# Nanobody replacements against an ASCH domain-containing protein

A tryptophan on a helix marks the binding site on this target, an ASCH domain-containing protein from Pseudomonadota. The site also takes in hydrophobic strand residues and charged loops. The binder is a 115-residue nanobody. All structures and outcomes here are computed, with no experimental measurement behind them.

Target sequence: MADELGQLVLAGIKCATAGSVWSYESSGKGVPKPGDLSVVTDANDIPLCIIETVQVDVMPFSAVSEEFAATEGEGDGSLDYWRKVHVDFFTRECESSGRRFSQDMLLACERFRVVYPREAGTRTA

Starting nanobody: QVQLVESGGGLVQAGGSLRLSCAASGFDTSTKWMAWYRQAPGKEREWVAAISGDGGSTKYADSVKGRFTISRDNAKNTVYLQMNSLKPEDTAVYYCYVELSSEYWGQGTQVTVSA

Modelled complex:
Amino acid sequence: MADELGQLVLAGIKCATAGSVWSYESSGKGVPKPGDLSVVTDANDIPLCIIETVQVDVMPFSAVSEEFAATEGEGDGSLDYWRKVHVDFFTRECESSGRRFSQDMLLACERFRVVYPREAGTRTA
Amino acid sequence: QVQLVESGGGLVQAGGSLRLSCAASGFDTSTKWMAWYRQAPGKEREWVAAISGDGGSTKYADSVKGRFTISRDNAKNTVYLQMNSLKPEDTAVYYCYVELSSEYWGQGTQVTVSA
């Protein structure tokens, strides 16, 4: 779960994430922007690393590409896997707020890099 | 009560221009991403462009990049779509969109581009 995703980030396997524009706006923080710094934590809120947002693309769920799914690096890195897990995730998020999942919902597709600690976020041979 | 009202559609020849407007009411538009979608007969609805609440970020579908410009005037609670170099494949009903507690769509405005 959260521990697995944080380890993928540290290993340089996970280099992107997608969230709904609605969720970002509802939190009051807004959609990420290039240059933003964020702390990645484990399931117990223990800091693992700091990431820097490098690029953000806003697009509907239906427009997410194979290349972005691979950059996000979850499961086998495929678009089919990405769609399956993100339909489930966004359906639950929408239901908790009285909304319905839609292929048209806008996502913020964020690419990032690990900036601290220095050795984190690089794939090892 | 949330309302989105599109206007500015019409019939235009290929190569021409149109400017669509989406007048919004019932929410604070300055904090919300808003978007244009379009739907041609017999096709699925297609995203066209999106703009951040403060207007500082704009995004476009590849099919319209360089030809369409999304903008907003928050004093008037209005989002615009300037459409230049129009092609027959741009023929569609254009919808304004925002997501708050629910998805909100305008009624749509027809754009017809003749060859």

Numbering is sequential along each chain rather than by an antibody scheme. In the starting model, the nanobody's CDR3 meets target Trp22, Arg99, Ser102 and Leu106. CDR1 lies against the target's valines and Glu25, CDR2 meets the strand around Asp57, and framework residues reach Met59, Pro60 and Asp104. Each variant is built on, and compared with, the current lead, the best design up to that point.

## p.Lys32Tyr

With p.Lys32Tyr in CDR1, predicted binding is much weaker. The lysine only grazes target Glu25, yet the tyrosine variant has no reliable bound model. So light a contact does not explain so large a loss.

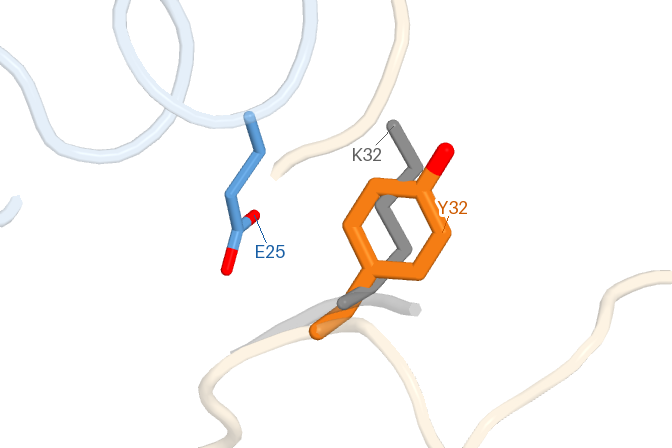
Close-up of p.Lys32Tyr near target Glu25, with the old side chain in gray, the new one in orange and the target in blue. Dashes in these pictures mark polar contacts in a single prediction; the discussion ignores those that don't recur across predictions.

## p.Leu100Arg

The CDR3 replacement p.Leu100Arg is computed to be highly unfavorable. Leu100 hydrogen-bonds through its backbone to target Trp22, whereas the arginine variant cannot be placed with confidence. A positive charge may be poorly tolerated near target Arg99.

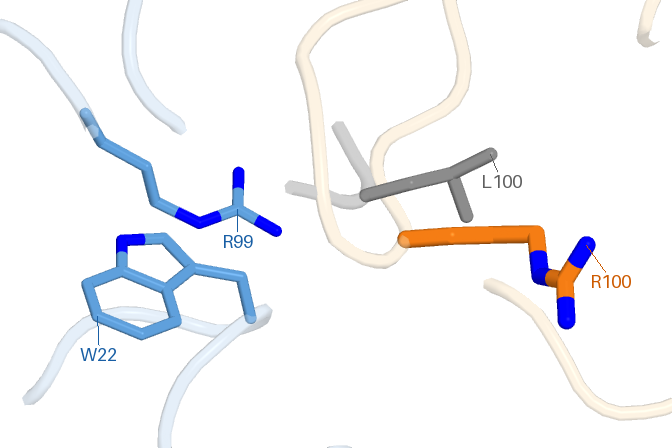
p.Leu100Arg beside target Trp22 and Arg99.

## p.Ser101Asp

The variant with p.Ser101Asp in CDR3 is a better predicted binder and becomes the current lead. Serine brushes target Trp22, Gly98 and Arg99, and aspartate brushes only Arg99. No salt bridge appears, and the contacts leave the gain unexplained.

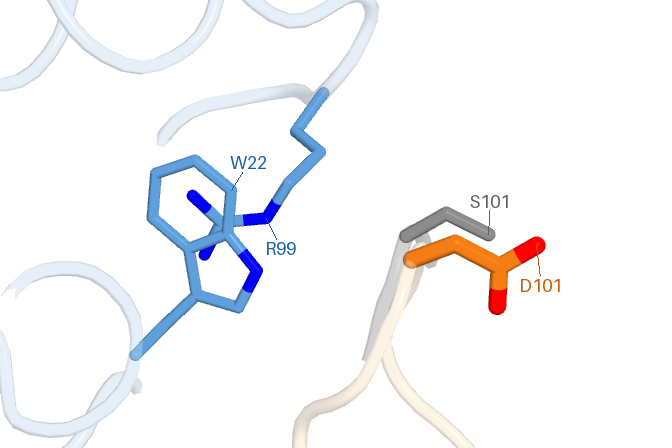
p.Ser101Asp with target Trp22 and Arg99.

## p.Thr31Ser

In CDR1, p.Thr31Ser leaves predicted binding essentially unchanged, and threonine stays. Both residues make only marginal contact with target Glu25, so the threonine methyl group appears to contribute little.

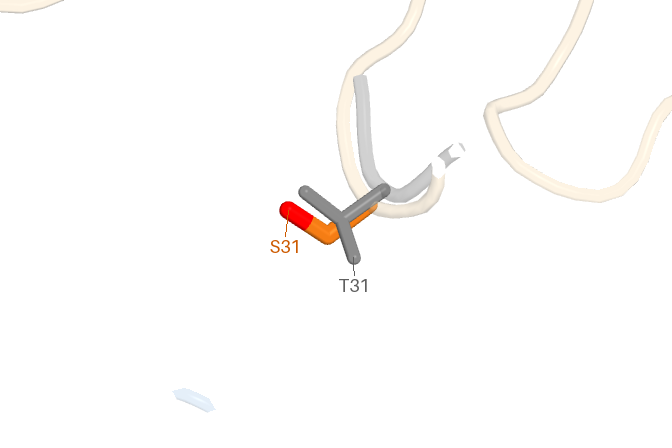
p.Thr31Ser, with no target residue close enough to be drawn.

## p.Glu103Lys

The CDR3 charge reversal p.Glu103Lys is predicted to diminish binding. A hydrogen bond to target Ser102 gives way to one with the backbone of target Arg100, and the binder's Leu100 gains a backbone hydrogen bond to Arg99. Lysine's charge near these arginines may outweigh the new bonds.

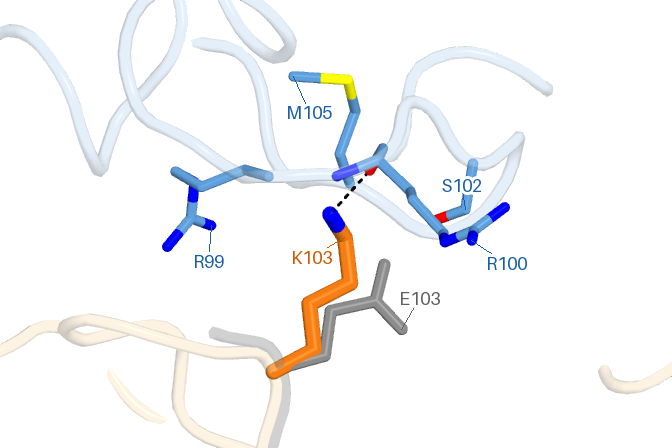
p.Glu103Lys among target Arg99, Arg100, Ser102 and Met105.

## p.Thr31Lys

With p.Thr31Lys, the design is about level by the score and is not carried forward. Lysine could in principle pair with target Glu25, but it stays at the fringe of that residue, as threonine does.

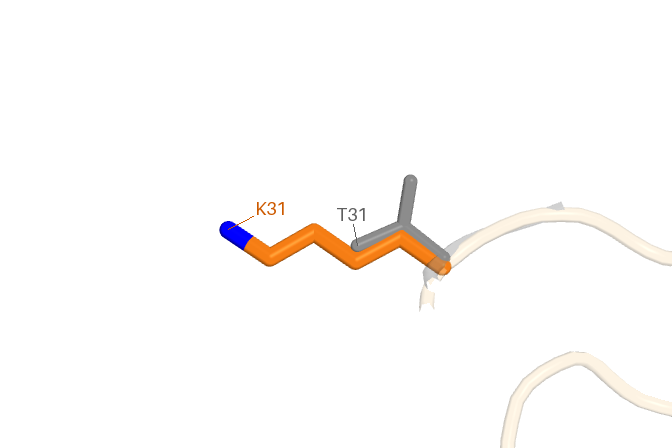
p.Thr31Lys, with no target residue within drawing range.

## p.Lys32Val

Predicted binding is weaker with p.Lys32Val. Valine packs against target Glu25 more closely than lysine does, and the binder's Leu100 gains a backbone hydrogen bond to Arg99. The added contacts do not account for the decline, which may reflect the loss of a positive charge near the glutamate.

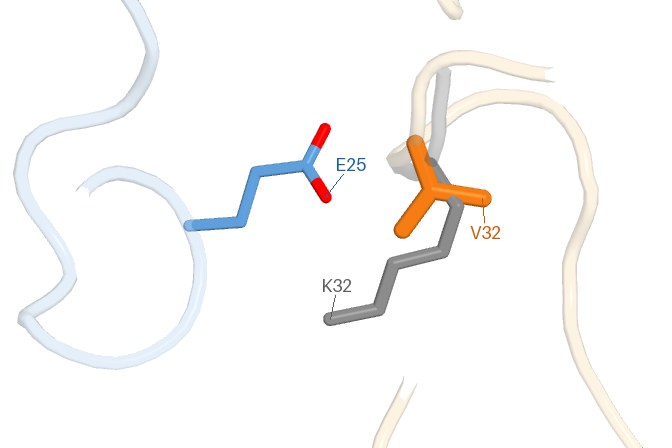
p.Lys32Val next to target Glu25.

## p.Lys59Met

The CDR2 replacement p.Lys59Met is predicted to boost binding and joins Asp101 in the current lead. Lysine forms a salt bridge with target Asp57 and a hydrogen bond to the Val56 backbone. Methionine gives up both but still rests against Asp57 and Val58, while the binder's Leu100 gains a backbone hydrogen bond to Arg99. One interpretation is that the polar bonds barely repay the cost of stripping water from lysine, so an uncharged chain suits this strand better.

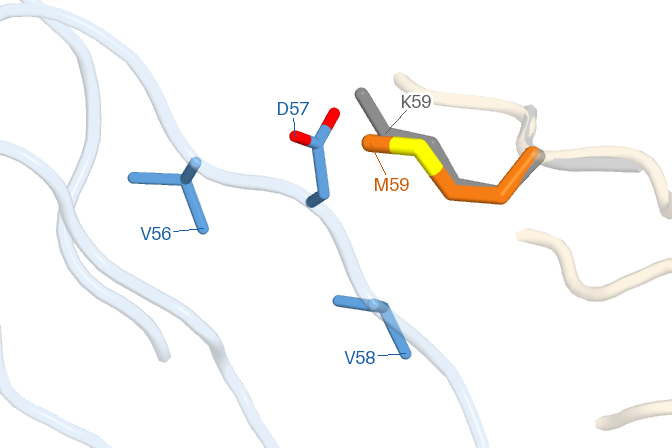
p.Lys59Met against target Val56, Asp57 and Val58.

## p.Asp54Gly

The variant carrying p.Asp54Gly in CDR2 is inferior by the score. Aspartate lightly touches target Lys33, and glycine makes no persistent contact. Lost charge attraction or a more flexible loop could be responsible.

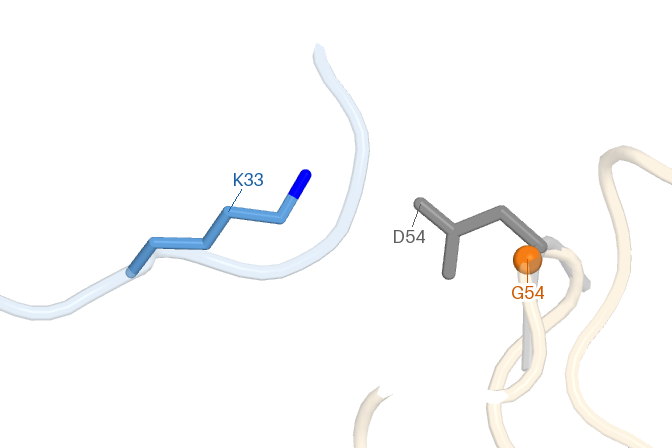
p.Asp54Gly near target Lys33.

## p.Asp101Gln

The replacement p.Asp101Gln is computed to be roughly neutral, and aspartate is retained. In the current lead, Asp101 skims target Trp22 and Arg99. Glutamine does likewise and also grazes Ser97, while the binder's Leu100 loses its backbone bond to Arg99. A negative charge therefore seems dispensable here.

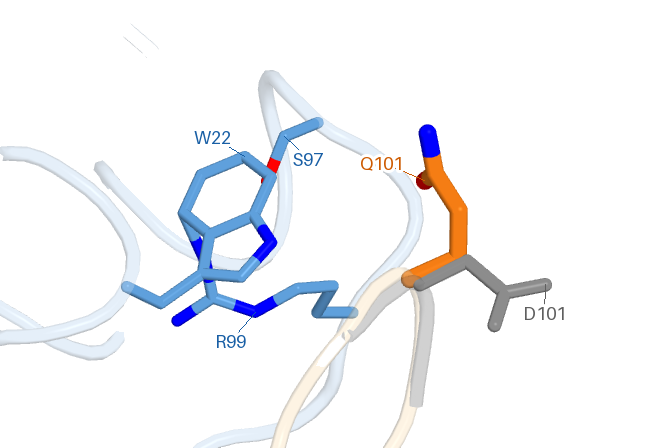
p.Asp101Gln with target Trp22, Ser97 and Arg99.

## p.Tyr97Glu

At the base of CDR3, p.Tyr97Glu gives a far poorer predicted binder. The tyrosine lies against target Leu106, and with glutamate no dependable complex emerges. A charged group is probably a poor substitute for a ring covering this hydrophobic residue.

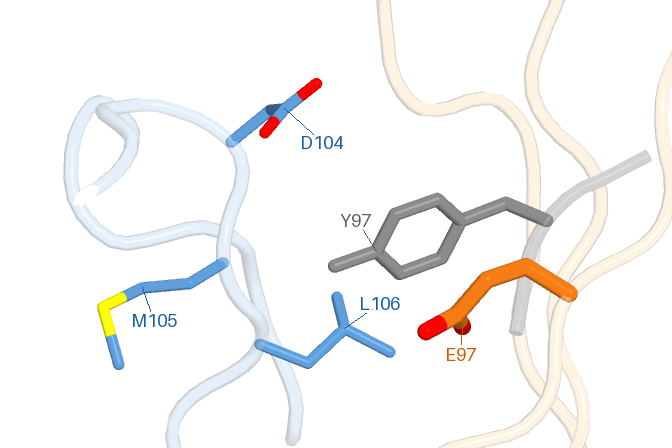
p.Tyr97Glu facing target Asp104, Met105 and Leu106.

## p.Trp33Leu

The CDR1 replacement p.Trp33Leu is predicted to diminish binding sharply. Tryptophan spans target Val21, Val31 and Val58, and its backbone hydrogen-bonds to Glu25. The leucine variant has no trustworthy binding geometry, suggesting that this patch needs the breadth of the indole ring as well as its hydrophobicity.

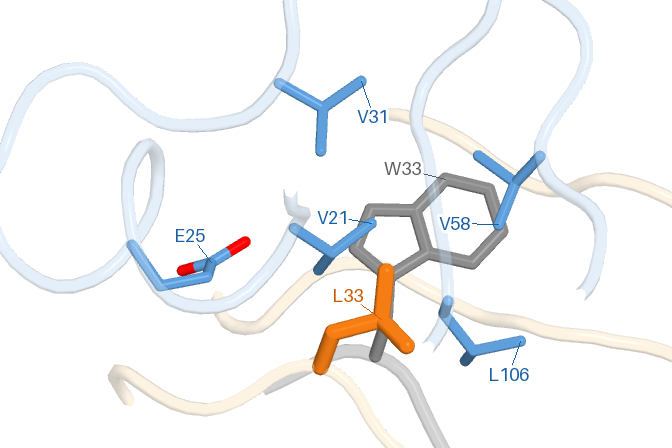
p.Trp33Leu among target Val21, Glu25, Val31, Val58 and Leu106.

## p.Lys32Val with Met59

Applied to the lead that now carries Met59, p.Lys32Val makes predicted binding much weaker. Valine again turns a glancing contact with target Glu25 into packing, but the binder's Glu99 no longer packs against target Arg99. The larger penalty suggests that a replacement's cost depends on the rest of the design.

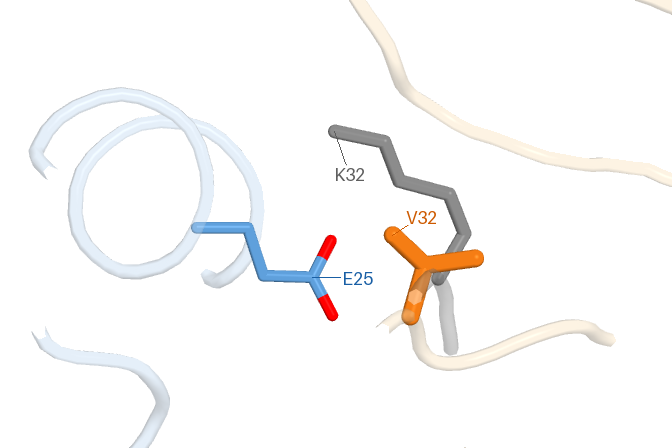
p.Lys32Val beside target Glu25.

## p.Leu100Phe

Predicted binding is about the same with p.Leu100Phe, so leucine remains. Both residues hydrogen-bond through the backbone to target Trp22 and Arg99. Alongside the arginine result, this suggests room for a larger side chain, provided it is not positively charged.

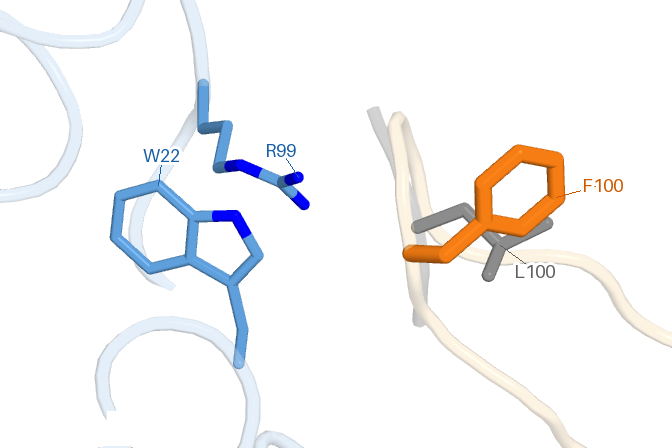
p.Leu100Phe with target Trp22 and Arg99.

## p.Tyr97Val

The variant with p.Tyr97Val is far inferior by the score. The tyrosine's packing against target Leu106 gives way to an uncertain placement of the whole binder. Since both valine and glutamate fare badly, the ring's size and reach probably matter.

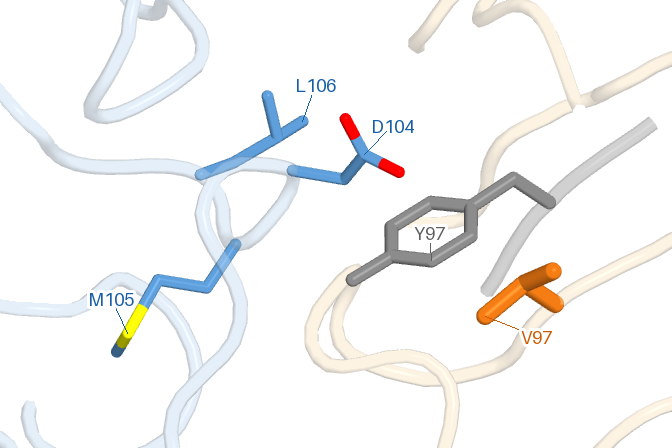
p.Tyr97Val opposite target Asp104, Met105 and Leu106.

## p.Asp101Tyr

The replacement p.Asp101Tyr is computed to be unfavorable. Like aspartate, tyrosine only brushes target Trp22 and Arg99. However, target Arg99 loses its packing with the binder's Glu99 and its hydrogen bond to the Leu100 backbone, so the bulky ring may disturb the seating of CDR3.

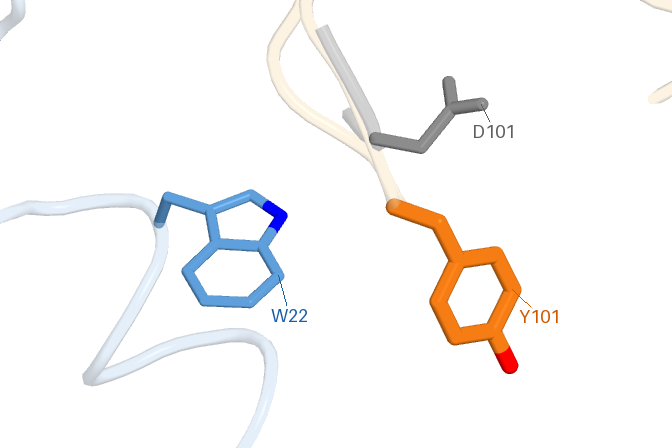
p.Asp101Tyr near target Trp22.

## p.Glu99Asp

With p.Glu99Asp in CDR3, predicted binding is stronger, and this variant becomes the current lead. Aspartate keeps the salt bridge to target Arg99 and the packing against Trp22, though it no longer packs against the arginine. The binder's Lys32 now rests against Glu25, while Leu100 loses its backbone bond to Trp22. The shorter acid may hold the salt bridge with less loss of flexibility, but the contact changes are mixed.

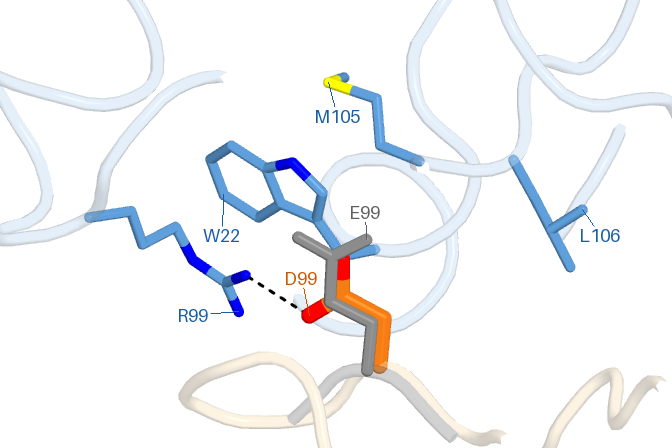
p.Glu99Asp among target Trp22, Arg99, Met105 and Leu106.

## p.Lys32Thr

The variant with p.Lys32Thr is a poorer predicted binder. Lysine now packs against target Glu25, which threonine scarcely reaches. Every alternative tried here loses ground, consistent with a preference for a long, positive side chain near this glutamate.

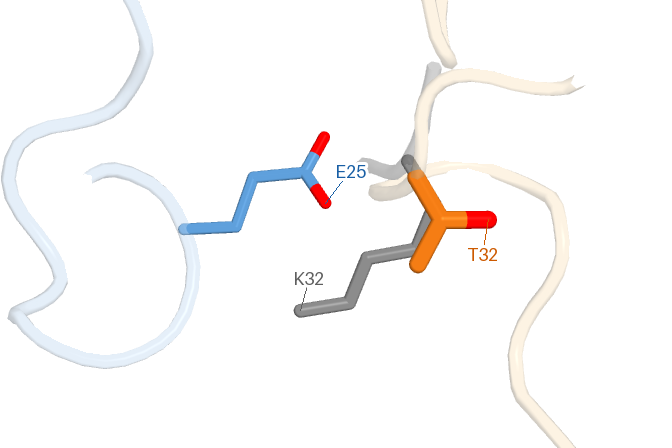
p.Lys32Thr next to target Glu25.

## The final design

The best design overall combines p.Lys59Met, p.Glu99Asp and p.Ser101Asp. It is a far better predicted binder than the starting nanobody, and its interface is modelled with confidence.

Final nanobody: QVQLVESGGGLVQAGGSLRLSCAASGFDTSTKWMAWYRQAPGKEREWVAAISGDGGSTMYADSVKGRFTISRDNAKNTVYLQMNSLKPEDTAVYYCYVDLDSEYWGQGTQVTVSA

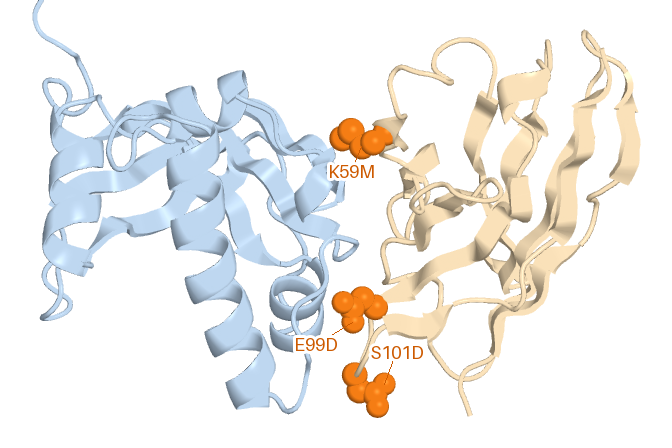
The whole final complex, with the target in pale blue, the binder in pale orange and the side chains that differ from the start as orange spheres.

## What the target wants from a binder

The predictions favor large aromatic residues over the target's hydrophobic surface, with binder Trp33 across Val21, Val31 and Val58, and binder Tyr97 against Leu106. Smaller or charged substitutes are best avoided there. Against the strand at target Asp57 and Val58, methionine at position 59 is preferred to lysine.

Near target Trp22 and Arg99, the models favor a short acid at binder position 99, leucine or phenylalanine at 100, and aspartate or glutamine rather than tyrosine at 101. Glu103 supplies a hydrogen bond to target Ser102, and positive charge at binder position 100 or 103 is disfavored. Binder Lys32 near target Glu25 and binder Asp54 near target Lys33 are worth keeping, whereas position 31 tolerates serine or lysine.

The binder's framework completes the modelled interface. Tyr37, Arg45 and Trp105 engage target Asp104, and Trp47 covers target Met59 and Pro60. These framework positions are not varied, so their preferences remain untested.